# A minibinder against an IrrE N-terminal-like protein

The target is an IrrE N-terminal-like domain-containing protein from Paenibacillaceae: MAIKQLVNQIVRKYGTNNPFKIASQKNIIVLFEPLGGMMGYFNTYKRIPMIHINEDLDEHDQKYTCAHELGHAFQHRNVNTPFLKRNTLQSIDKIEREANQFAVELLIPDKLLLEGMTIYEAASRCGVPEEVAHLKKPTKRSFWKDDDSYINF

The starting design is an 88-residue minibinder: MPENYRITLLAPPENGARAIEVKALPDGTVREKLPNGDEVDMPLEDLLRRNPDFEIMKVNRLSPDGKSILSEEVVDVKDALAELARQR

The predicted pose of the binder on its target:
């Protein structure tokens, strides 16, 4: 399943794209800890999924970190995942790229781009670091949705 | 500066997964920061009694400024309290 399709299903299921609310509804513990130079990490303790976020990050970076680690919770639950660090946001490691792509798709609603916002404007508005904004996949415009909206009654 | 330890307690997920984090103090008490910013000190035993479904998950040694975890390994709670008690 493509990561965009997975994210769209998650947003529909949980009714939000807020990673903290999604984590709460999925019984994932979110801890804010003094992680020094690291942004966060994901692990499982006694079968309980846990997201660890550096308490010293600003709100946008904490939200992005939560979304990235939530990507591991949905896609890589039984895999050892690395610490997220600011200087390796553009990691070539497949698992980290998938978590970054998950976060970008979750935090940037497709509608902003369909309404004409550039990816960089959308990333800034949604708290997505510029370094990973390019991971946002384009959405095909749906002509059938416009047709369905005008079904005669 | 006295040693800095943070104790993490974890409730089982069947009751809604929850965590409590407290600072260990030299006299064997722990300090909890409430949502309103107030701090409450109590003996560790009282914290555990008030939260019977919680278990100690880990104890971390922190940097003197409290901004970094110094140990990659979980510190034993008895060892942390004994170390703090020697600093009285």
């Amino acid at each position: 399943m493509a990561i965009k399709q997975l994210v769209n299903q998650i947003v529909r299921k949980y009714g939000t794209n807020n990673p903290f609310k999604i984590a709460s509804q999925k019984n994932i513990i979110v801890l804010f800890e003094p992680l020094g130079g690291m942004m966060g990490y994901f692990n499982t303790y006694k079968r309980i999924p846990m997201i660890h976020i550096n308490e010293d990050l600003d709100e946008h970076d904490q939200k992005y970190t939560c979304a990235h680690e939530l990507g591991h919770a949905f896609q890589h639950r039984n895999v050892n995942t690395p610490f997220l660090k600011r200087n390796t946001l553009q990691s070539i490691d497949k698992i980290e790229r998938e978590a970054n792509q998950f976060a970008v798709e979750l935090l940037i609603p497709d509608k902003l781009l369909l309404e004409g916002m550039t990816i960089y404007e959308a990333a800034s508005r949604c708290g997505v670091p510029e370094e990973v904004a390019h991971l946002k996949k384009p959405t095909k415009r749906s002509f059938w949705k416009d047709d369905d909206s005008y079904i005669n009654f | 500066m006295p040693e800095n330890y943070r104790i993490t307690l974890l409730a089982p997920p069947e009751n809604g997964a929850r965590a409590i984090e407290v600072k260990a103090l030299p006299d064997g008490t722990v300090r909890e920061k409430l949502p309103n910013g107030d701090e409450v000190d109590m003996p560790l035993e009282d914290l555990l009694r008030r939260n019977p479904d919680f278990e100690i998950m880990k104890v971390n040694r922190l940097s003197p400024d409290g901004k970094s975890i110094l140990s990659e390994e979980v510190v034993d709670v008895k060892d942390a309290l004994a170390e703090l008690a020697r600093q009285r």

The site spans several target strands and their loops. It offers hydrophobic side chains (Ile29, Leu31, Pro34, Tyr45, Ile48 and Met50), flanked by acidic Glu33 and Glu55 and basic Lys46 and Arg47. Every structure here is a prediction, and every binding outcome is calculated from such structures, not measured.

Each mutant carries one substitution in the binder and is compared with the incumbent, the best design so far.

## Binder strands 2 and 3 and the loop near target Pro34

Glu32 to Gln, in strand 3, reduces predicted binding. The glutamate has no consistent contact with the target, yet swapping its charge for a neutral amide leaves no reliable model of the complex. The contacts do not explain this.

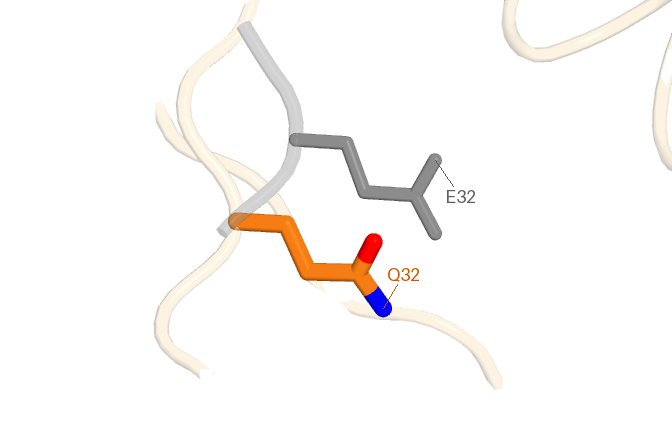
Glu32 to Gln, with the old side chain in gray and the new in orange; target residues, blue in the close-ups, are too distant to appear here. Each close-up shows one of several predicted models, with close polar atoms joined by dashes; the text follows the consensus of the predictions, so the two can differ.

Glu21 to Asp, in strand 2, scores below the incumbent. Glu21 rests against target Leu31, close to the like charge of target Glu33. Aspartate keeps the charge but is one methylene shorter, so it may cover the leucine less well. The mutant's placement is too uncertain to check this.

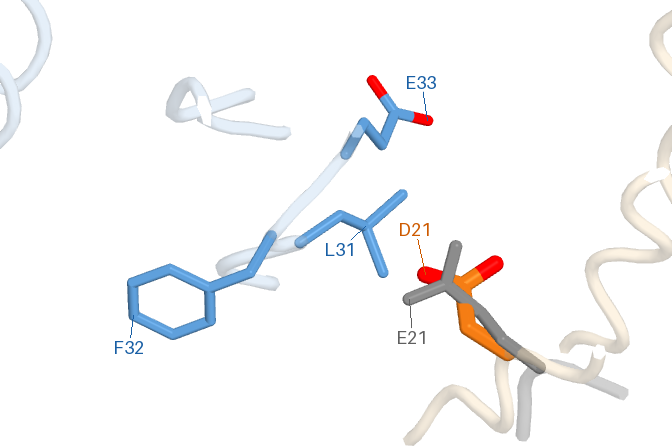
Glu21 to Asp, with target Leu31, Phe32 and Glu33.

With Lys67 to Ala, predicted binding is reduced. This loop lysine only grazes target Pro34, Leu35, Gly36 and Asp56, and the mutant has no dependable pose. A positive charge near Asp56 may help even without a steady salt bridge.

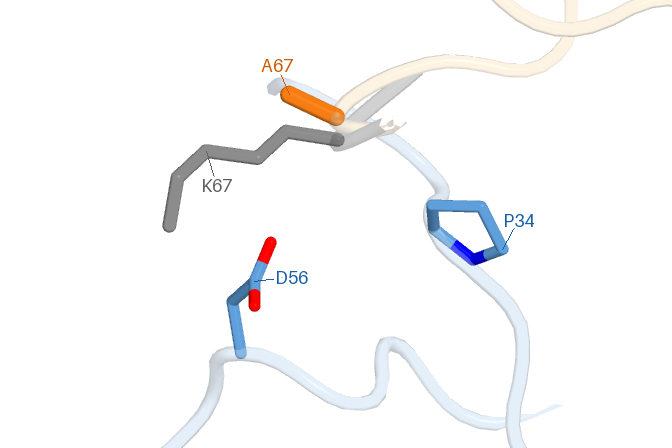
Lys67 to Ala, beside target Pro34 and Asp56.

Gly66 to Met, next door, also scores below the incumbent. The glycine just brushes target Pro34 and Glu55, and the methionine version cannot be placed with confidence. Glycine permits backbone angles that other residues resist, which this loop may need.

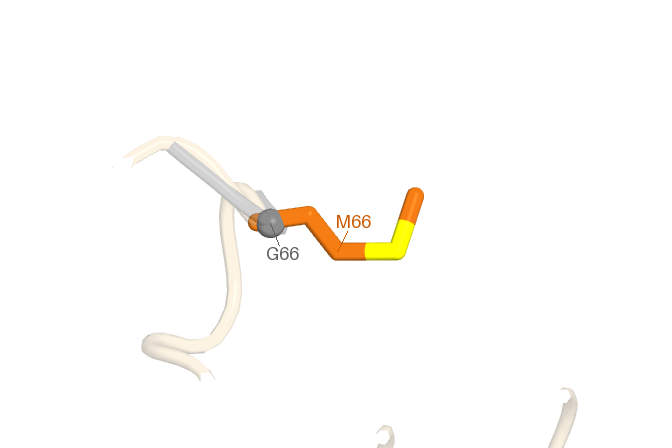
Gly66 to Met, with no target residue near enough to draw.

## The hydrophobic patch and its borders

Leu10 to Arg, in strand 1, reduces predicted binding. The leucine lies against target Ile29 and Tyr45, while the arginine mutant has no trustworthy pose. A charged group is probably costly to bury on this nonpolar surface.

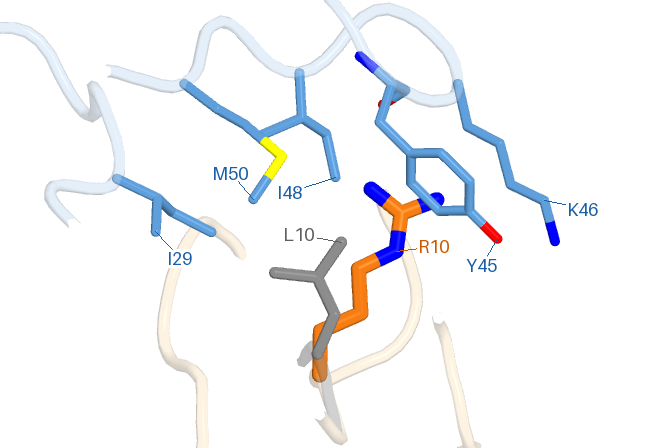
Leu10 to Arg, overlaid on the earlier design's pose, with target Ile29, Tyr45, Lys46, Ile48 and Met50.

Ala17 to Lys, in a loop, leaves predicted binding essentially unchanged. The alanine touches target Ile29, whereas the lysine finds no lasting partner and the binder shifts. Binder Leu10 moves from target Tyr45 to Leu31, binder Val74 replaces Met57 against that tyrosine, and binder Glu21 leaves target Glu33. Gains and losses appear to cancel, and the starting design stays the incumbent.

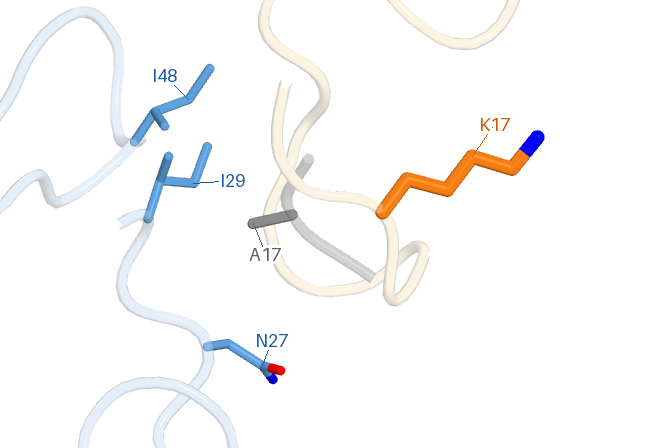
Ala17 to Lys, with target Asn27, Ile29 and Ile48.

Lys67 to Trp scores below the incumbent. A large aromatic ring replaces the lysine's glancing contacts around target Pro34, and no reliable pose results. Since both small and bulky neutral residues fall short here, the lost charge is a plausible common cause.

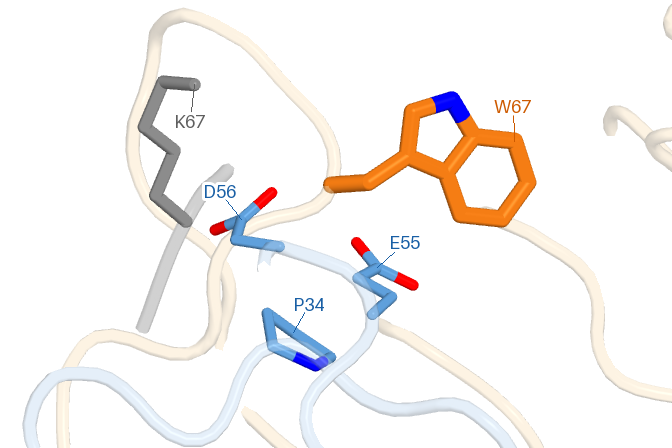
Lys67 to Trp, overlaid on the earlier design's pose, with target Pro34, Glu55 and Asp56.

For Met57 to Thr, in strand 5, predicted binding is reduced. The methionine lies across target Tyr45 and Met50. Threonine is shorter, polar and branched next to the backbone, and with the complex no longer confidently modelled, it is unclear which property matters.

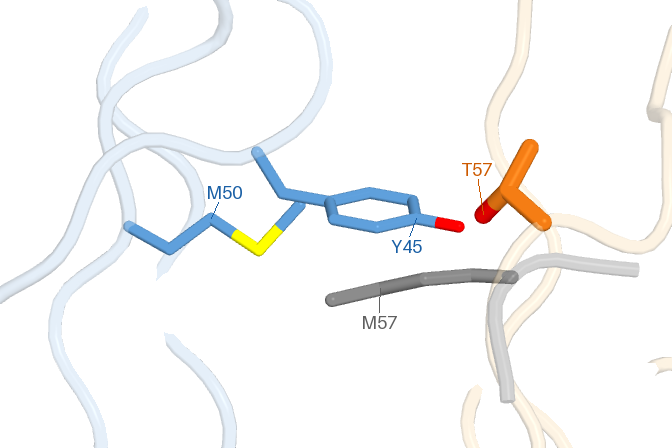
Met57 to Thr, facing target Tyr45 and Met50.

## Binder strands 1 and 5

Arg6 to Glu, in strand 1, reduces predicted binding. The arginine leans on target Pro34 and forms a salt bridge with target Glu55. Reversing the charge would turn that attraction into repulsion, and the mutant has no settled position on the target.

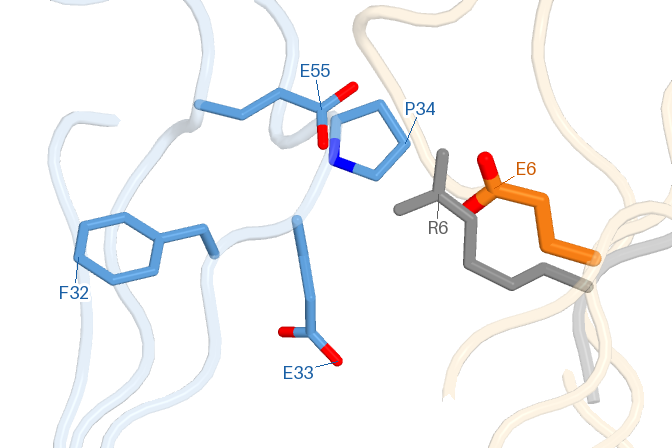
Arg6 to Glu, overlaid on the earlier design's pose, with target Phe32, Glu33, Pro34 and Glu55.

Met57 to Ala greatly improves predicted binding, and this mutant becomes the incumbent. Alanine gives up the methionine's contacts with target Tyr45 and Met50 and makes no steady ones itself. The gains come elsewhere: binder Pro12 meets target Ile48, binder Pro13 meets target Asn27, and binder Glu14 forms a salt bridge with target Arg47. Binder Leu10 leaves target Tyr45, and binder Glu21 moves away from target Glu33.

Removing bulk may let the binder seat differently, bringing the loop after strand 1 onto the target. Threonine's branch or hydroxyl could prevent the same adjustment.

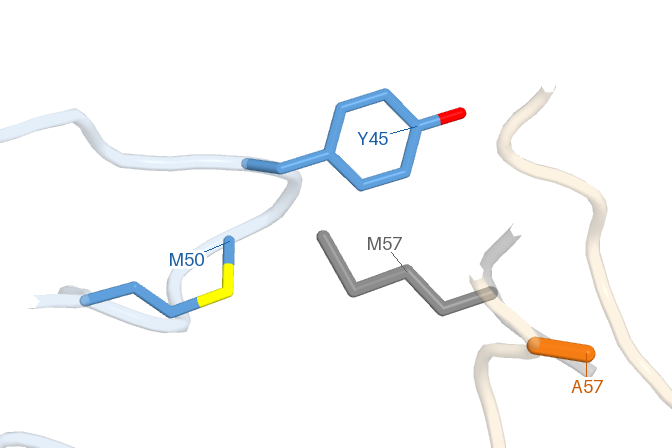
Met57 to Ala, facing target Tyr45 and Met50.

Leu10 to Phe scores below the new incumbent. Leu10 now touches target Ile29, Leu31 and Met50, and phenylalanine keeps these and adds Ile48. Binder Ala19 also reaches target Ile29, binder Ile56 reaches target Lys46, and binder Lys67 pairs with target Asp56. However, binder Pro12 and Pro13 both lose target Ile48, and Pro13 loses target Asn27. The ring seems to displace the proline loop. Taken with the arginine mutant, this suggests that position 10 needs a hydrophobic residue of moderate size.

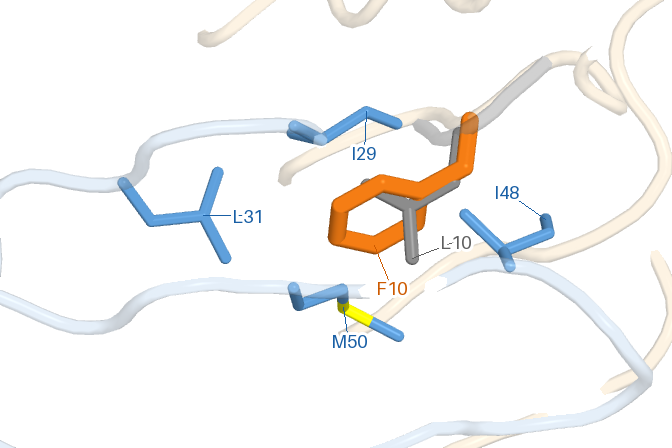
Leu10 to Phe, among target Ile29, Leu31, Ile48 and Met50.

With Arg6 to Met, predicted binding is sharply reduced. In the incumbent, the arginine donates a hydrogen bond to the backbone of target Phe32 and pairs with target Glu55. Methionine's side chain can do neither, and no convincing pose emerges. Glutamate and methionine both lack the guanidinium group, which probably anchors this side of the interface.

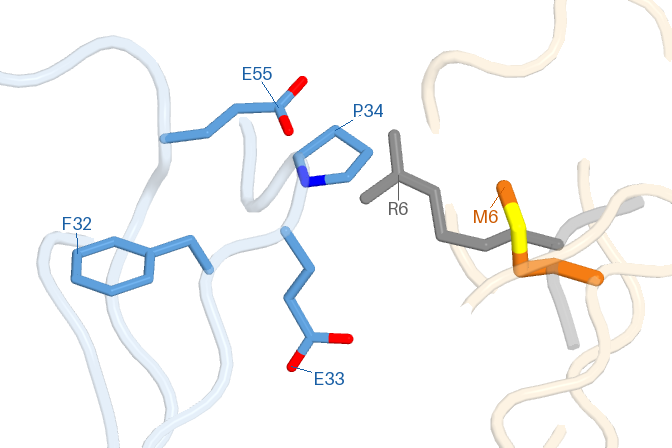
Arg6 to Met, with target Phe32, Glu33, Pro34 and Glu55.

## Binder strands 5 and 6

Glu72 to Ala, in strand 6, scores far below the incumbent. Glu72 sits near target Glu33, so alanine should relieve a repulsion, yet the complex can no longer be modelled with confidence. The contacts offer no explanation. Neighbouring like charges do not by themselves show that a residue is dispensable.

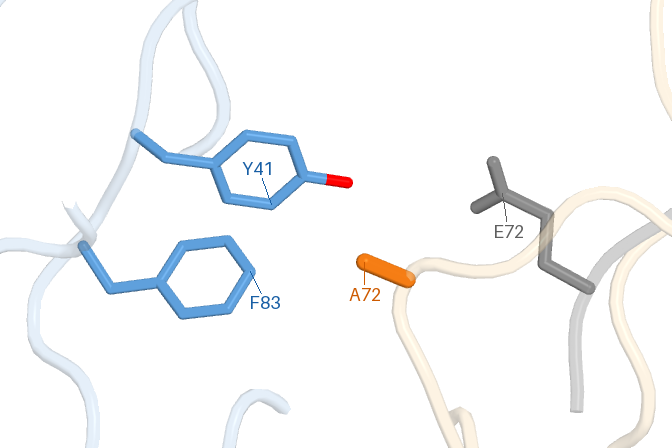
Glu72 to Ala, overlaid on the earlier design's pose, with target Tyr41 and Phe83.

Lys58 to Tyr, in strand 5, reduces predicted binding by a wide margin. The lysine forms a salt bridge with target Glu33. Tyrosine instead hydrogen bonds to target Asn43 and lies against target Met50 and His52. These contacts apparently cannot make up for the lost charge pair, particularly with binder Glu72 also near that target glutamate.

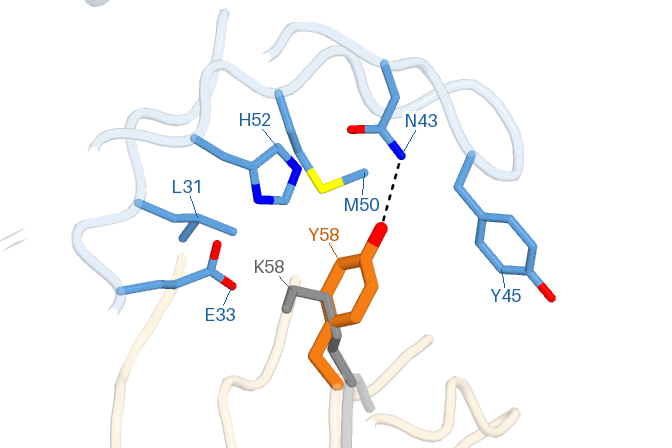
Lys58 to Tyr, with target Leu31, Glu33, Asn43, Tyr45, Met50 and His52.

Val74 to Phe, in strand 6, improves predicted binding and is carried forward alongside Ala57. Valine touches only target Tyr45, while phenylalanine extends to Met50 as well. Binder Lys58 gains contact with target Leu31, although binder Glu55 loses a salt bridge with target Arg47. The ring covers the target residues that Met57 originally touched, perhaps from an angle that better suits the pose.

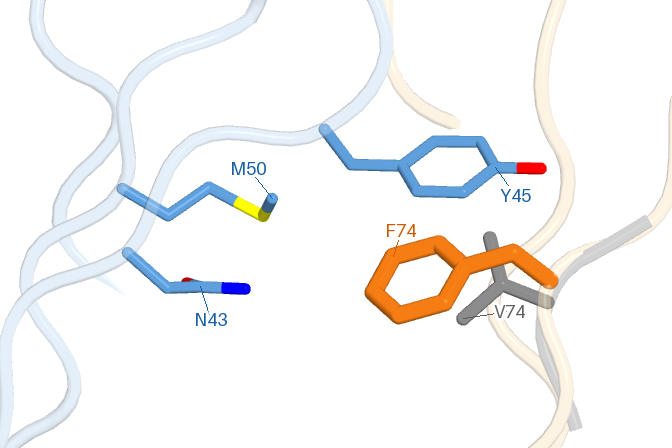
Val74 to Phe, with target Asn43, Tyr45 and Met50.

Phe74 to Ile scores far below this incumbent. Isoleucine holds on to target Tyr45 but loses Met50, and binder Lys58 comes off target Leu31. A new salt bridge between binder Lys67 and target Asp56 does not compensate. Valine and isoleucine are both hydrophobic, so phenylalanine's advantage likely lies in its reach and flat face.

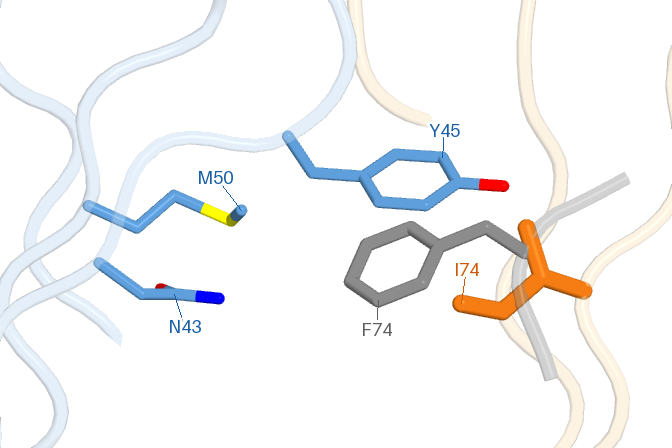
Phe74 to Ile, with target Asn43, Tyr45 and Met50.

For Lys58 to Met, predicted binding is reduced. Methionine preserves the lysine's contact with target Leu31 but not its salt bridge to target Glu33. Elsewhere, binder Glu72 gains a hydrogen bond to target Tyr41, and binder Asp76 pairs with target Lys46. As with tyrosine, the new contacts fall short, which points to the positive charge as the important feature.

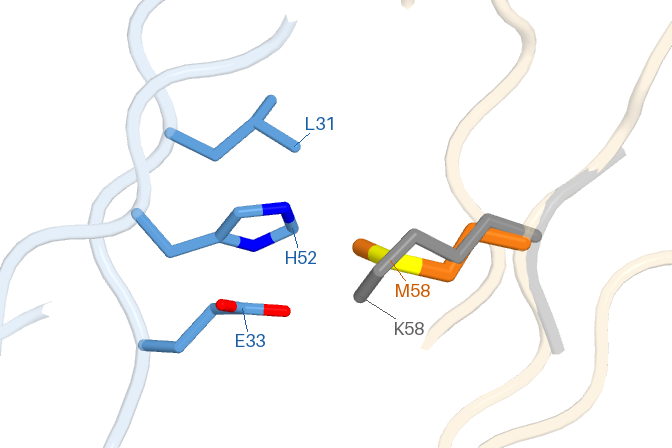
Lys58 to Met, with target Leu31, Glu33 and His52.

## The interface as a whole

The best design carries Met57 to Ala and Val74 to Phe. It scores far above the starting design, and its interface is predicted with confidence.

Its sequence is: MPENYRITLLAPPENGARAIEVKALPDGTVREKLPNGDEVDMPLEDLLRRNPDFEIAKVNRLSPDGKSILSEEFVDVKDALAELARQR

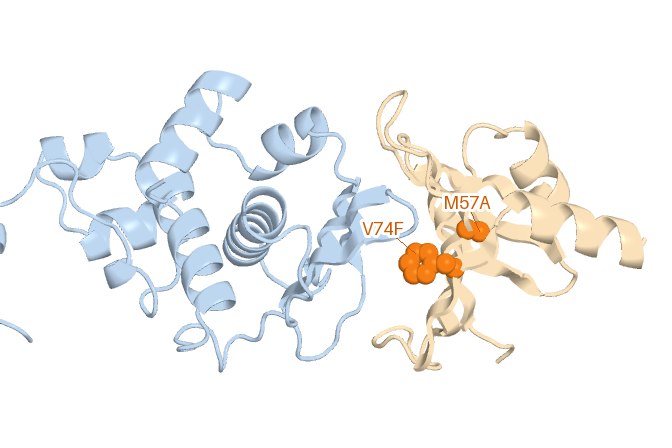
The final complex, with the target in pale blue, the binder in pale orange and the side chains that differ from the start as orange spheres.

The predictions favor a binder that covers the target's hydrophobic patch with side chains of well-matched size. Position 10 suits leucine, which in the final model touches target Ile29, Ile48 and Met50. Position 74 suits an aromatic ring spanning target Tyr45 and Met50, and position 57 does best as alanine. Around them, binder Pro13 rests on target Ile48, Ala17 on target Asn27 and Ile29, Ile56 on target Tyr45 and Ile48, and Ile69 on target Glu33 and Pro34. Of these supporting positions only 17 is tested, and it tolerates lysine.

At the acidic border, the predictions favor long, positively charged side chains. Binder Arg6 engages target Glu55 and the Phe32 backbone, while binder Lys58 pairs with target Glu33 and lies against Leu31.

The models argue against removing either charge, placing arginine or phenylalanine at 10, using methionine or threonine at 57, or shrinking 74 to a branched aliphatic residue. They also favor keeping binder Glu21, Glu32, Gly66, Lys67 and Glu72, though for reasons the contacts leave largely open.